A glutamate sits in a loop between helices of this bacterial Sel1 repeat family protein, with a proline on one side and a valine on the other. That charged side chain and its greasy neighbors lie at the center of the site facing our binder, an antibody Fv.

The target: MTRQDFNHLERTAKKLIGDGNVVDAIKIYLFMSDGDASLDAGYLGERLGICYEQLGDLHAAKYWYGRAVEENPEVRLEAAQAYERLSNVGIDHLV

The starting design: VH: QVQLVQSGAEVKKPGASVKVSCKASGYTSKFSIWNWMRQAPGQGLEWMGWILEFKGPTKYADKFQGRVTFTLDTSISTAYMELSRLRSDDTAVYYCARVSVYYGAAKYWGQGTLVTVSS VL: DVVMTQSPLSLPVTLGQPASISCRSSQSLEDYDGDSYLHWYLQKPGQSPQLLIYKVSNRASGVPDRFSGSGSGTDFTLKISRVEAEDVGVYYCMQNEHSLHTFGQGTKLEIK

The predicted pose of the binder on its target:
């Protein structure tokens, strides 16, 4: 994917979020992440985490934030903070 | 104020392993990123990788993959770096560092540990 | 790996005069979040490295305002407006934008 194609899809996803259509934004981010493992877990993982948290799906949000942090925790600081904030979700939810 | 104190200097023979410890004191978050670097005598800094305190995922620089292992003992706020199959060109000062989430960069550094590998 | 190239590698400076260090990366250090993840460290003789500048132009806590950073994309500069005796040491640029982090070769600053 070219940088111009990436920027176009990202602008579209951000517009969809702004319009309240987070579900379609997720579809775009998942499409952008396909075939690029470094983008799958890095920046796009952080964006996906934000989207799922906005939907209230905290298990999915924690998953994607975790993937972003595992790729480059020093750059994905929003994901790192969110992952810590959600530390009790998923594992301790049933206990 | 985070302080990092590393284990003392070591002398090793080629083929051996070394394990360097790095203990954090002061305020520490449960979610911490530990970096390891080294510096050969008269040479520049070289990044070896990181370990993430939560669940312990690691990233190793390609040249160390398969020879280095990072571990954590969170009960005593201590990170470890083990380097195996030592060679004379592994002689260096080894540093641990912790990332400041505010800066997005390693801010807190240990004093360094000299590892000498001599045949 | 992203190659970080510093210039010059040796920098003799007259006390009180300005100094400038260049850092060039083989790939862009601009992240999709809009920041560039290029940092500057100083290693004074016999000491551990210390963070001077983070994300191109931000001074770390306690760093004097005579230190400034600038640049974008692949070209970055550290400037010292008036060199003092305590500024002697080796300066490193470092990037953590890419998953394999890398340092420049270092620039040794000396008082002549």
């Amino acid at each position: 994917m070219t940088r111009q194609d990436f920027n176009h899809l990202e602008r579209t996803a951000k517009k969809l979020i702004g319009d309240g259509n987070v579900v379609d934004a997720i579809k775009i981010y998942l499409f952008m992440s396909d075939g690029d493992a470094s983008l799958d877990a890095g920046y796009l993982g952080e964006r996906l985490g934000i989207c799922y948290e906005q939907l209230g799906d905290l298990h999915a949000a924690k998953y994607w934030y975790g993937r972003a942090v595992e790729e480059n925790p020093e750059v994905r600081l929003e994901a790192a903070q969110a992952y810590e904030r959600l530390s009790n979700v998923g594992i301790d939810h049933l206990v | 104020q985070v302080q990092l104190v590393q284990s003392g200097a070591e002398v090793k023979k080629p083929g051996a392993s070394v394990k360097v410890s790095c203990k954090a004191s002061g305020y520490t978050s449960k979610f911490s990123i530990w970096n390891w670097m080294r510096q050969a005598p008269g040479q520049g800094l070289e990044w070896m990788g990181w370990i993430l305190e939560f669940k312990g995922p690691t990233k190793y620089a390609d040249k160390f993959q398969g020879r280095v292992t990072f571990t954590l003992d969170t009960s005593i706020s201590t990170a470890y770096m083990e380097l195996s199959r030592l060679r004379s060109d592994d002689t260096a000062v080894y540093y641990c560092a912790r990332v400041s989430v505010y800066y997005g960069a390693a801010k807190y550094w240990g004093q360094g540990t000299l590892v000498t590998v001599s045949s | 790996d992203v190659v970080m190239t510093q210039s010059p590698l040796s920098l003799p400076v007259t006390l009180g005069q300005p100094a400038s260090i260049s850092c060039r990366s083989s790939q862009s250090l601009e992240d999709y979040d809009g920041d560039s993840y290029l940092h500057w460290y100083l290693q004074k003789p016999g000491q551990s490295p210390q963070l001077l500048i983070y994300k191109v132009s931000n001074r770390a806590s306690g760093v004097p305002d005579r230190f400034s950073g600038s640049g974008s994309g692949t070209d970055f500069t550290l400037k010292i407006s008036r060199v003092e005796a305590e500024d002697v040491g080796v300066y490193y640029c470092m990037q953590n934008e890419h998953s394999l982090h890398t340092f420049g070769q270092g620039t040794k600053l000396e008082i002549k």

All structures and binding effects here are computed rather than measured, so they may be mistaken. Numbering is sequential along each chain; binder residues are marked VH or VL, and unmarked residues belong to the target.

The glutamate is Glu74. At the start, VH Asn35 and VL Asn96 hydrogen bond to it, while VH Ile33, VH Val99 and VL His101 pack around it. Each trial makes a few swaps in the current lead, the best design so far.

What happens with VL Asp33 to Tyr and VL Ser99 to Asn? The aspartate only grazes Tyr43 and Val75, and the serine brushes Glu71 and Asn72. The variant scores far below the starting design and has no reliable modelled pose. Both swaps add bulk, but such faint original contacts do not explain the loss.

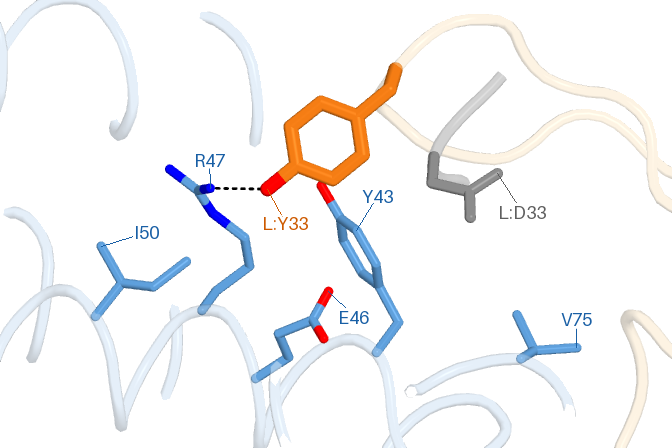
VL Asp33 to Tyr near Tyr43 and Val75, with the old side chain gray, the new one orange and target residues blue. Only one of the repeated predictions is pictured each time, with dashes for its possible hydrogen bonds; the description keeps to bonds found in a majority of the models.

How about VH Phe31 to Tyr, VH Phe54 to Lys and VL Tyr37 to Glu? The first ring rests on Ala80 and Glu84, the second on Tyr83 and the third on Val75. Together the swaps are predicted to diminish binding greatly, leaving the Fv's position uncertain. Trading aromatic packing for charges may be the cost, though no swap can be singled out.

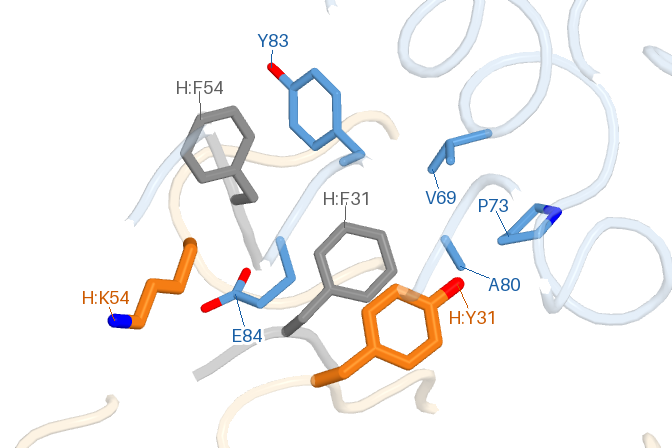
VH Phe31 to Tyr and VH Phe54 to Lys, with Ala80, Tyr83 and Glu84.

What comes of VH Ser29 to Met with VL Asn96 to Gln? The serine hardly reaches Glu84, whereas the asparagine has a hydrogen bond to Glu74 and a backbone hydrogen bond with Asn72. This trial ranks far worse, with no trustworthy complex. Glutamine keeps the amide but adds a carbon, which could push it out of hydrogen-bonding position.

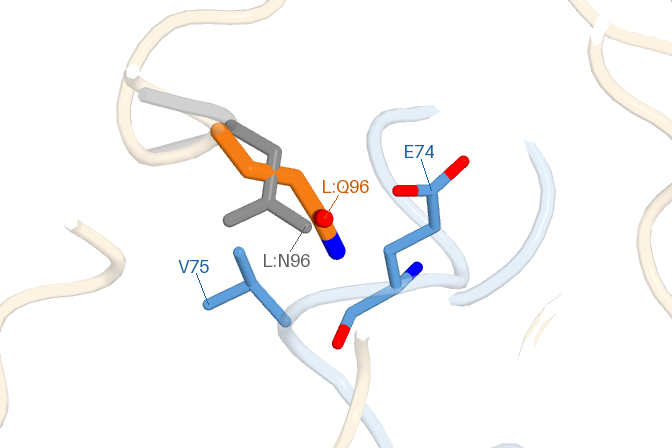
VL Asn96 to Gln beside Glu74 and Val75, with the variant laid onto the earlier pose.

What do VH Gly104 to Lys and VH Ala106 to Ser do? Both sit in CDR-H3, where the glycine skims Glu74 and Leu77 and the alanine has no lasting contact. The pair scores above the starting design and becomes the current lead.

VH Lys104 lies along Leu77, hydrogen bonds to the backbone of Val75 and forms a salt bridge with Glu78. Lysine suits such a spot, with a greasy stem for the leucine and a positive tip for the acid. It is the likelier contributor, since VH Ser106 makes no steady contact, but neither swap is tested alone. Elsewhere, VL Ser99 gains a hydrogen bond to Glu71, VL His101 gains one to Asn72, and VL Asn96 settles against Glu74.

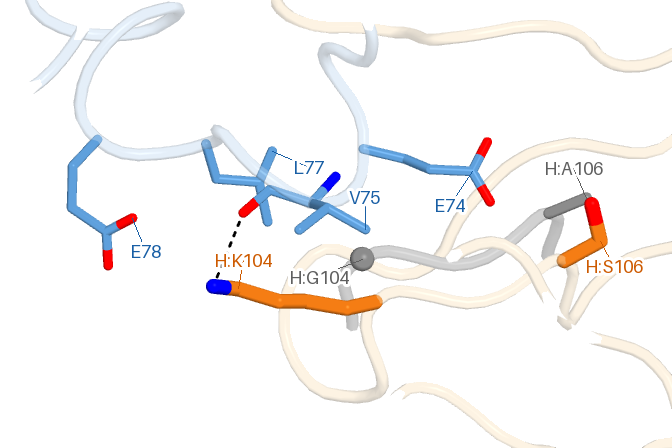
VH Gly104 to Lys and VH Ala106 to Ser, with Glu74, Val75, Leu77 and Glu78.

How does CDR-H2 respond to VH Leu52 to Ser and VH Lys55 to Leu? The leucine lightly touches Val69 and Pro73, and the lysine has no regular partner on the target. The result ranks worse than the current lead. VH Leu55 does nestle against Gly66, Val69 and Tyr83, and nearby rings gain packing, but VH Ser52 loses touch, VH Trp50 leaves Glu70, and VL Ser99 drops its bond to Glu71. Those losses may outweigh the gains.

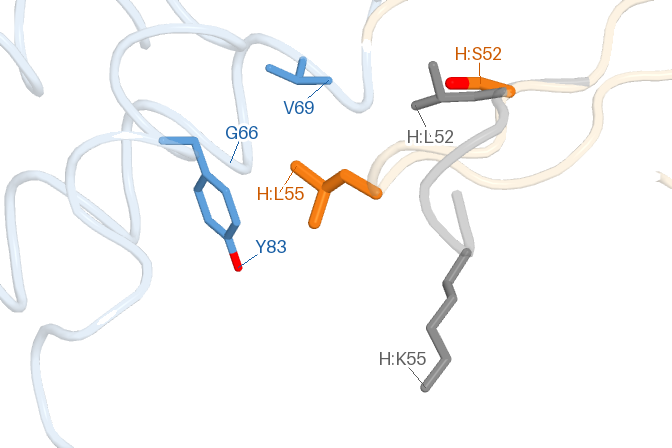
VH Lys55 to Leu and VH Leu52 to Ser near Gly66, Val69 and Tyr83, with the old binder laid onto the new pose.

And VH Phe31 to Met, VL Ser28 to Gly and VL Tyr32 to Phe? The phenylalanine now lies on Leu77 and Ala80, the serine grazes Arg3, and the tyrosine leans on Arg3, Phe6 and Tyr43. This set is predicted to diminish binding. VH Met31 covers Ala80, Gln81 and Glu84 but misses Leu77; VL Phe32 meets Phe6, Asp40 and Tyr43; and VL Gly28 holds nothing. Letting go of Leu77 or Arg3 might account for the drop.

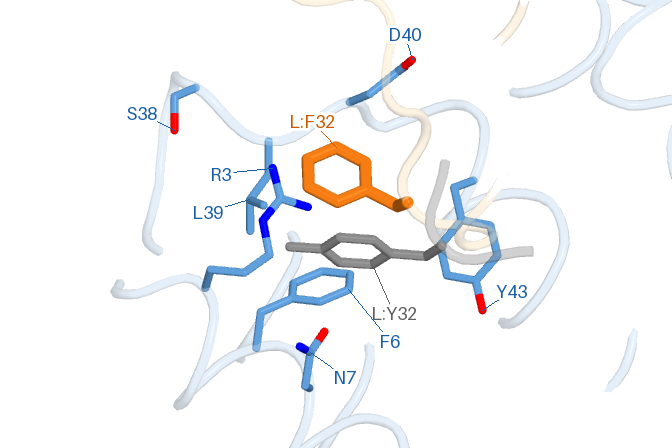
VL Tyr32 to Phe among Arg3, Phe6, Asp40 and Tyr43.

What follows from VH Ile33 to Leu and VL Asp31 to Pro? The isoleucine sits against Pro73 and Glu74, and the aspartate forms a salt bridge with Arg76. The design scores far below the current lead and cannot be placed with confidence. Proline cannot supply that charge pairing, and leucine's different branching may fit the target loop poorly.

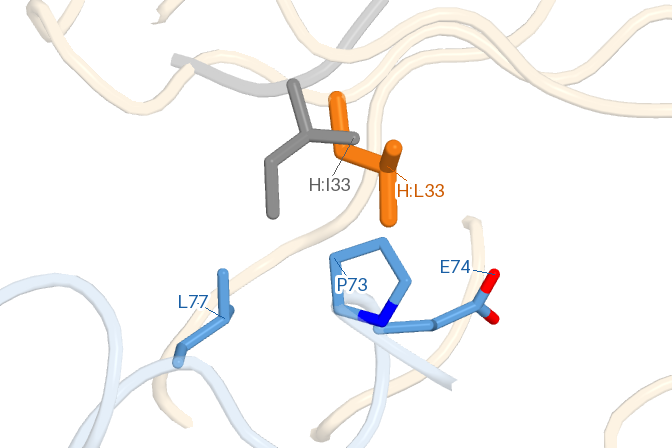
VH Ile33 to Leu beside Pro73, Glu74 and Leu77.

How do VL Asn96 to Trp and VL Ser99 to Asn fare in CDR-L3? The original asparagine bonds with Asn72 and Glu74, and the serine with Glu71. They rank far worse, and no dependable pose emerges. A bulky indole in place of a small amide probably disrupts this polar network, though VL Asn99 has now appeared in two large losses.

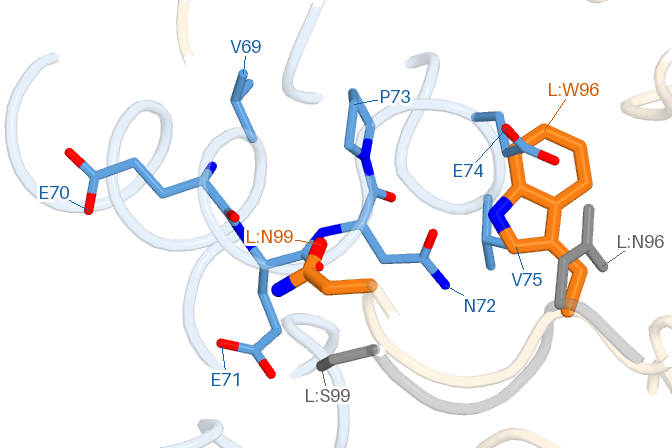
VL Asn96 to Trp and VL Ser99 to Asn near Glu71, Asn72 and Glu74, superimposed on the earlier pose.

What about VH Lys30 to Tyr and VH Lys59 to His? The first lysine just reaches Glu84, and the second skirts Glu70 and Glu71. The swaps are predicted to diminish binding sharply, with no clear docking position. The direct contacts are too slight to explain this, but both swaps remove positive charge near acidic residues, so longer-range attraction may matter.

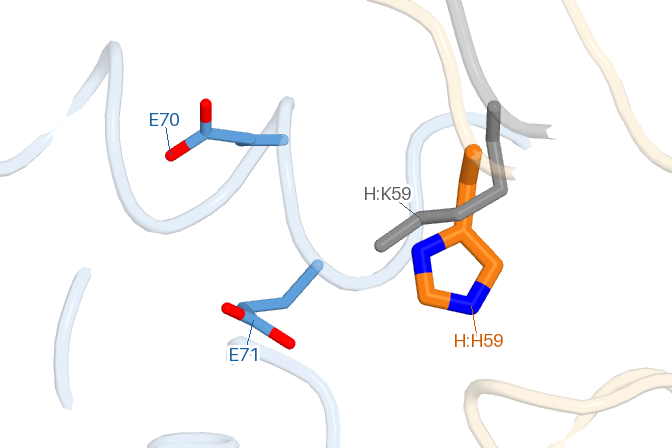
VH Lys59 to His next to Glu70 and Glu71.

Where do VH Val99 to Asn and VL Tyr32 to Gly take the design? The valine presses on Glu74, and the tyrosine on Arg3, Phe6 and Tyr43. This variant ranks better, so both swaps join the current lead.

VH Asn99 still packs against Glu74, offering it a more polar neighbor, while VL Gly32 only brushes Glu10, Lys14 and Tyr43. VH Lys30 gains a salt bridge to Glu84, and VH Phe31 spreads onto Gln81 and Glu84. In exchange, VH Trp50 loses its packing with Glu70, as do VL Asn96 and VL His101 with Glu74. Perhaps shedding the ring lets the Fv settle toward the Glu84 helix, but either swap could be responsible.

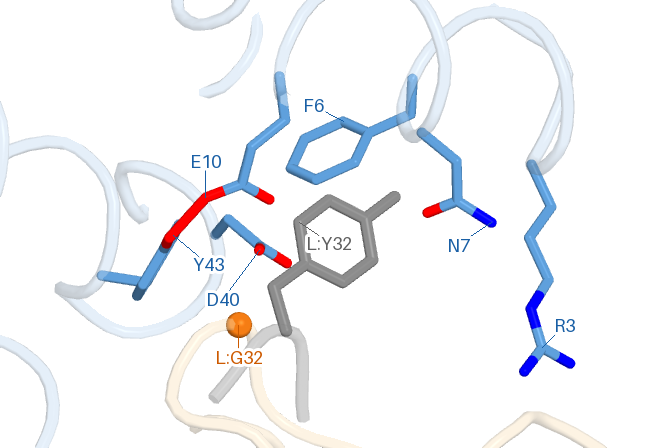
VL Tyr32 to Gly, with Arg3, Phe6, Glu10 and Tyr43.

What is the effect of VH Phe31 to Asn with VH Asn99 to Thr? The ring spans Leu77, Ala80, Gln81 and Glu84, and the recently added asparagine touches Glu74. The pair scores far below the current lead, without a credible bound structure. A small amide probably cannot replace a ring's broad contact with the helix, and the threonine may add its own penalty.

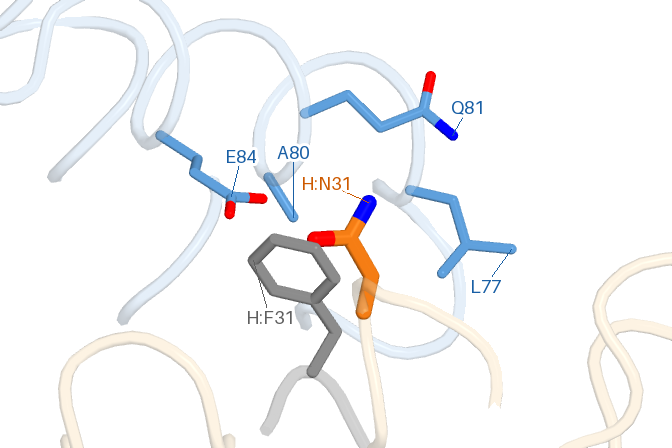
VH Phe31 to Asn facing Leu77, Ala80, Gln81 and Glu84.

What if two charges flip, with VH Lys59 to Asp and VL Glu30 to Arg? In the current lead, the lysine has a salt bridge to Glu71 and the glutamate has one to Arg3. The trial ranks far worse and its pose is unresolved. Each swap would put like charges together, making repulsion a plausible cause.

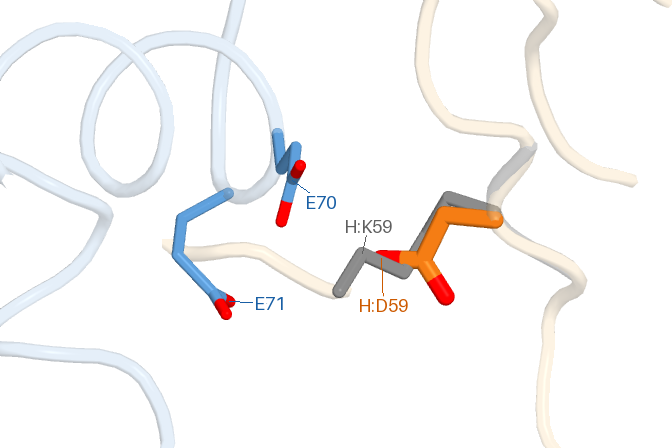
VH Lys59 to Asp near Glu70 and Glu71, overlaid on the earlier pose.

How do VH Asn35 to Lys and VH Asn99 to Gly play out? Both asparagines face Glu74, the first now touching it faintly and the second packing against it. The combination is predicted to diminish binding severely, and yields no convincing complex. Lysine complements the acid's charge but may be too long for this space, while glycine could leave a gap.

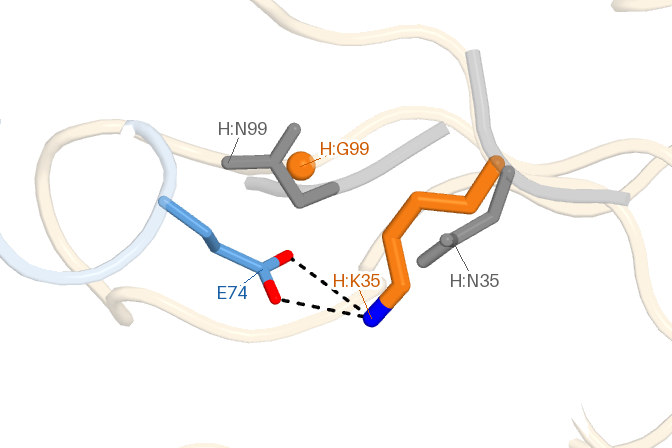
VH Asn35 to Lys and VH Asn99 to Gly around Glu74.

What changes with VH Lys30 to His and VH Lys55 to Leu? The first lysine pairs with Glu84; the second has by now found a salt bridge to Glu70 and rests on Gly66 and Tyr83. The variant scores far below the current lead, with no settled pose. Losing salt bridges is a likely reason, although VH Leu55 also featured in a loss before that position had one.

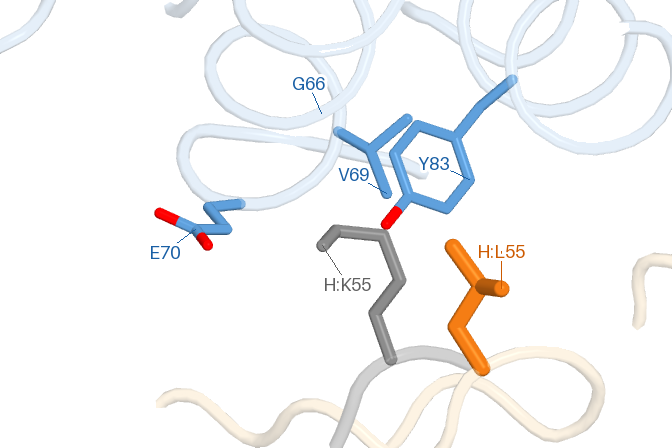
VH Lys55 to Leu among Gly66, Val69, Glu70 and Tyr83.

What does VH Phe31 to Asn do alongside VL Asp31 to Tyr? The phenylalanine covers the helix from Leu77 to Glu84, and the aspartate pairs with Arg76. This design ranks far worse, and its contacts cannot be read reliably. It presumably gives up both helix packing and a salt bridge, in unknown shares of the damage.

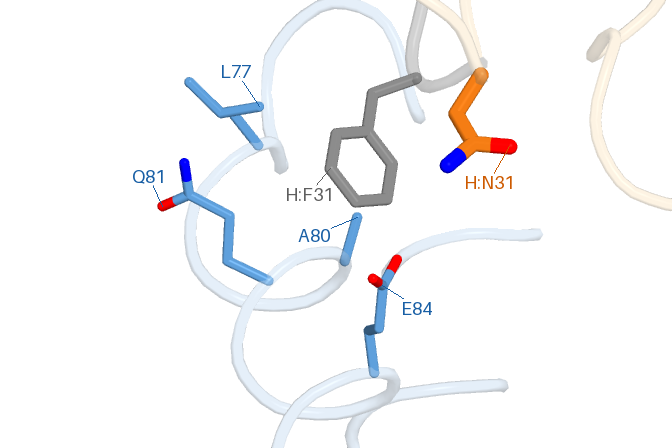
VH Phe31 to Asn by Leu77, Ala80, Gln81 and Glu84, placed on the earlier pose.

How about VH Val101 to Ile, VL Asp31 to Trp and VL Tyr37 to Arg? The valine contacts Leu77, the aspartate bridges to Arg76, and the tyrosine rests on Val75. These swaps are predicted to diminish binding greatly, leaving the placement in doubt. Removing an acid and adding a base near Arg76 could be unfavorable, as could the extra bulk.

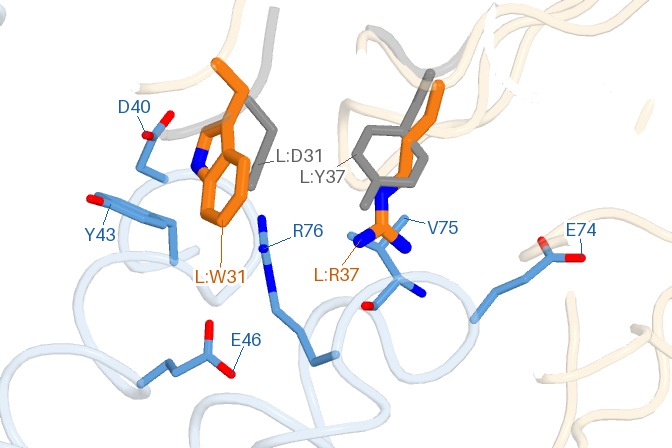
VL Tyr37 to Arg and VL Asp31 to Trp near Tyr43, Val75 and Arg76, laid onto the earlier pose.

What results from VL Asp33 to Leu and VL Asn96 to Leu? The aspartate grazes Tyr43, and the asparagine still bonds with Asn72 and Glu74. The pair scores far below the current lead, with no reliable docked model. Leucine is close to asparagine in size but its side chain cannot hydrogen bond, suggesting that polarity matters beside Glu74.

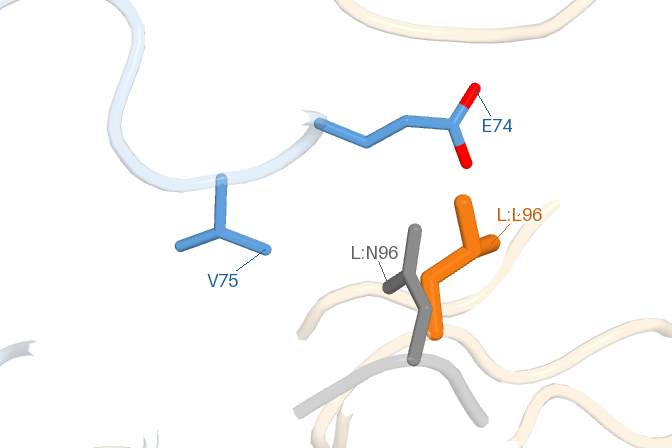
VL Asn96 to Leu beside Glu74 and Val75.

What happens with VH Ile33 to Val, VH Phe54 to Leu and VL Glu97 to Leu? The isoleucine lies on Pro73 and Glu74, and the phenylalanine on Ala80, Tyr83 and Glu84. The glutamate has a backbone hydrogen bond with Asn72 but sits close to another acid, Asp40. The trio is predicted to boost binding and becomes the current lead.

VH Val33 keeps the same packing partners, and VL Leu97 keeps the backbone bond without the negative charge. Relief of that repulsion may explain the gain, though it is not tested separately. The improvement comes even as VH Leu54 merely skims Ala80 and Glu84 and VL His101 loses its bond to Asn72.

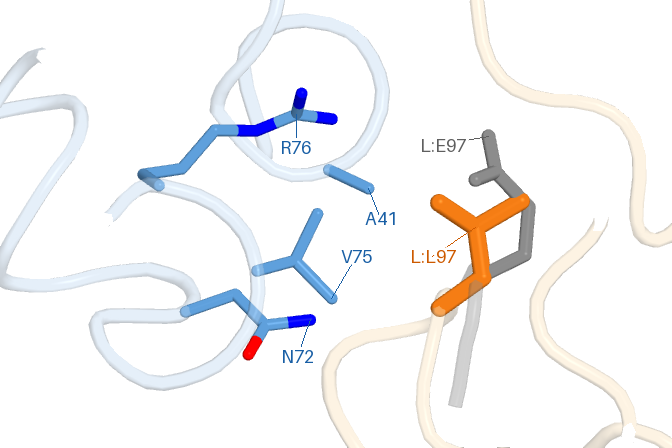
VL Glu97 to Leu, with Ala41, Asn72, Val75 and Arg76.

This design is the best overall, ranking far better than the start, with a confidently predicted interface. It carries VH Ile33 to Val, VH Phe54 to Leu, VH Val99 to Asn, VH Gly104 to Lys, VH Ala106 to Ser, VL Tyr32 to Gly and VL Glu97 to Leu.

The final design: VH: QVQLVQSGAEVKKPGASVKVSCKASGYTSKFSVWNWMRQAPGQGLEWMGWILELKGPTKYADKFQGRVTFTLDTSISTAYMELSRLRSDDTAVYYCARNSVYYKASKYWGQGTLVTVSS VL: DVVMTQSPLSLPVTLGQPASISCRSSQSLEDGDGDSYLHWYLQKPGQSPQLLIYKVSNRASGVPDRFSGSGSGTDFTLKISRVEAEDVGVYYCMQNLHSLHTFGQGTKLEIK

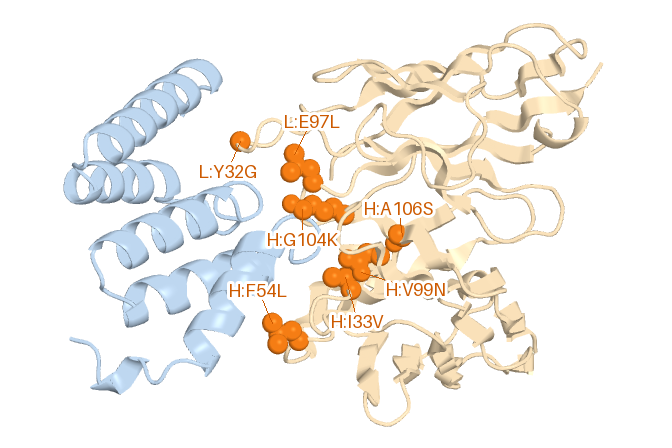
The final complex, with the target pale blue, the binder pale orange and side chains that differ from the start as orange spheres.

So what does this target want? Since swaps always come in groups, each preference is an inference. Around Glu74, the predictions favor compact polar side chains: asparagines at VH 35, VH 99 and VL 96. Longer, bulkier and nonpolar replacements at VL 96 all accompany large losses. The loop's greasy flanks suit hydrophobic partners, with VH Val33, VH Trp50 and VH Leu52 on Pro73 and VL Tyr37 on Val75. On the following helix, VH Phe31 supplies a broad nonpolar ring and VH Val101 covers Leu77.

Around that core, the predictions favor matched charges: lysines at VH 30, VH 59 and VH 104 for Glu84, Glu71 and Glu78, and aspartate at VL 31 for Arg76. They also favor keeping lysine at VH 55, a small hydrogen-bonding serine at VL 99 and a neutral residue at VL 97 near Asp40. The rings at VL 32 and VH 54 appear dispensable. The changes to avoid, by these predictions, are crowding Glu74, stripping the packing from Val75 or Leu77, and removing or reversing the charges that pair with the target.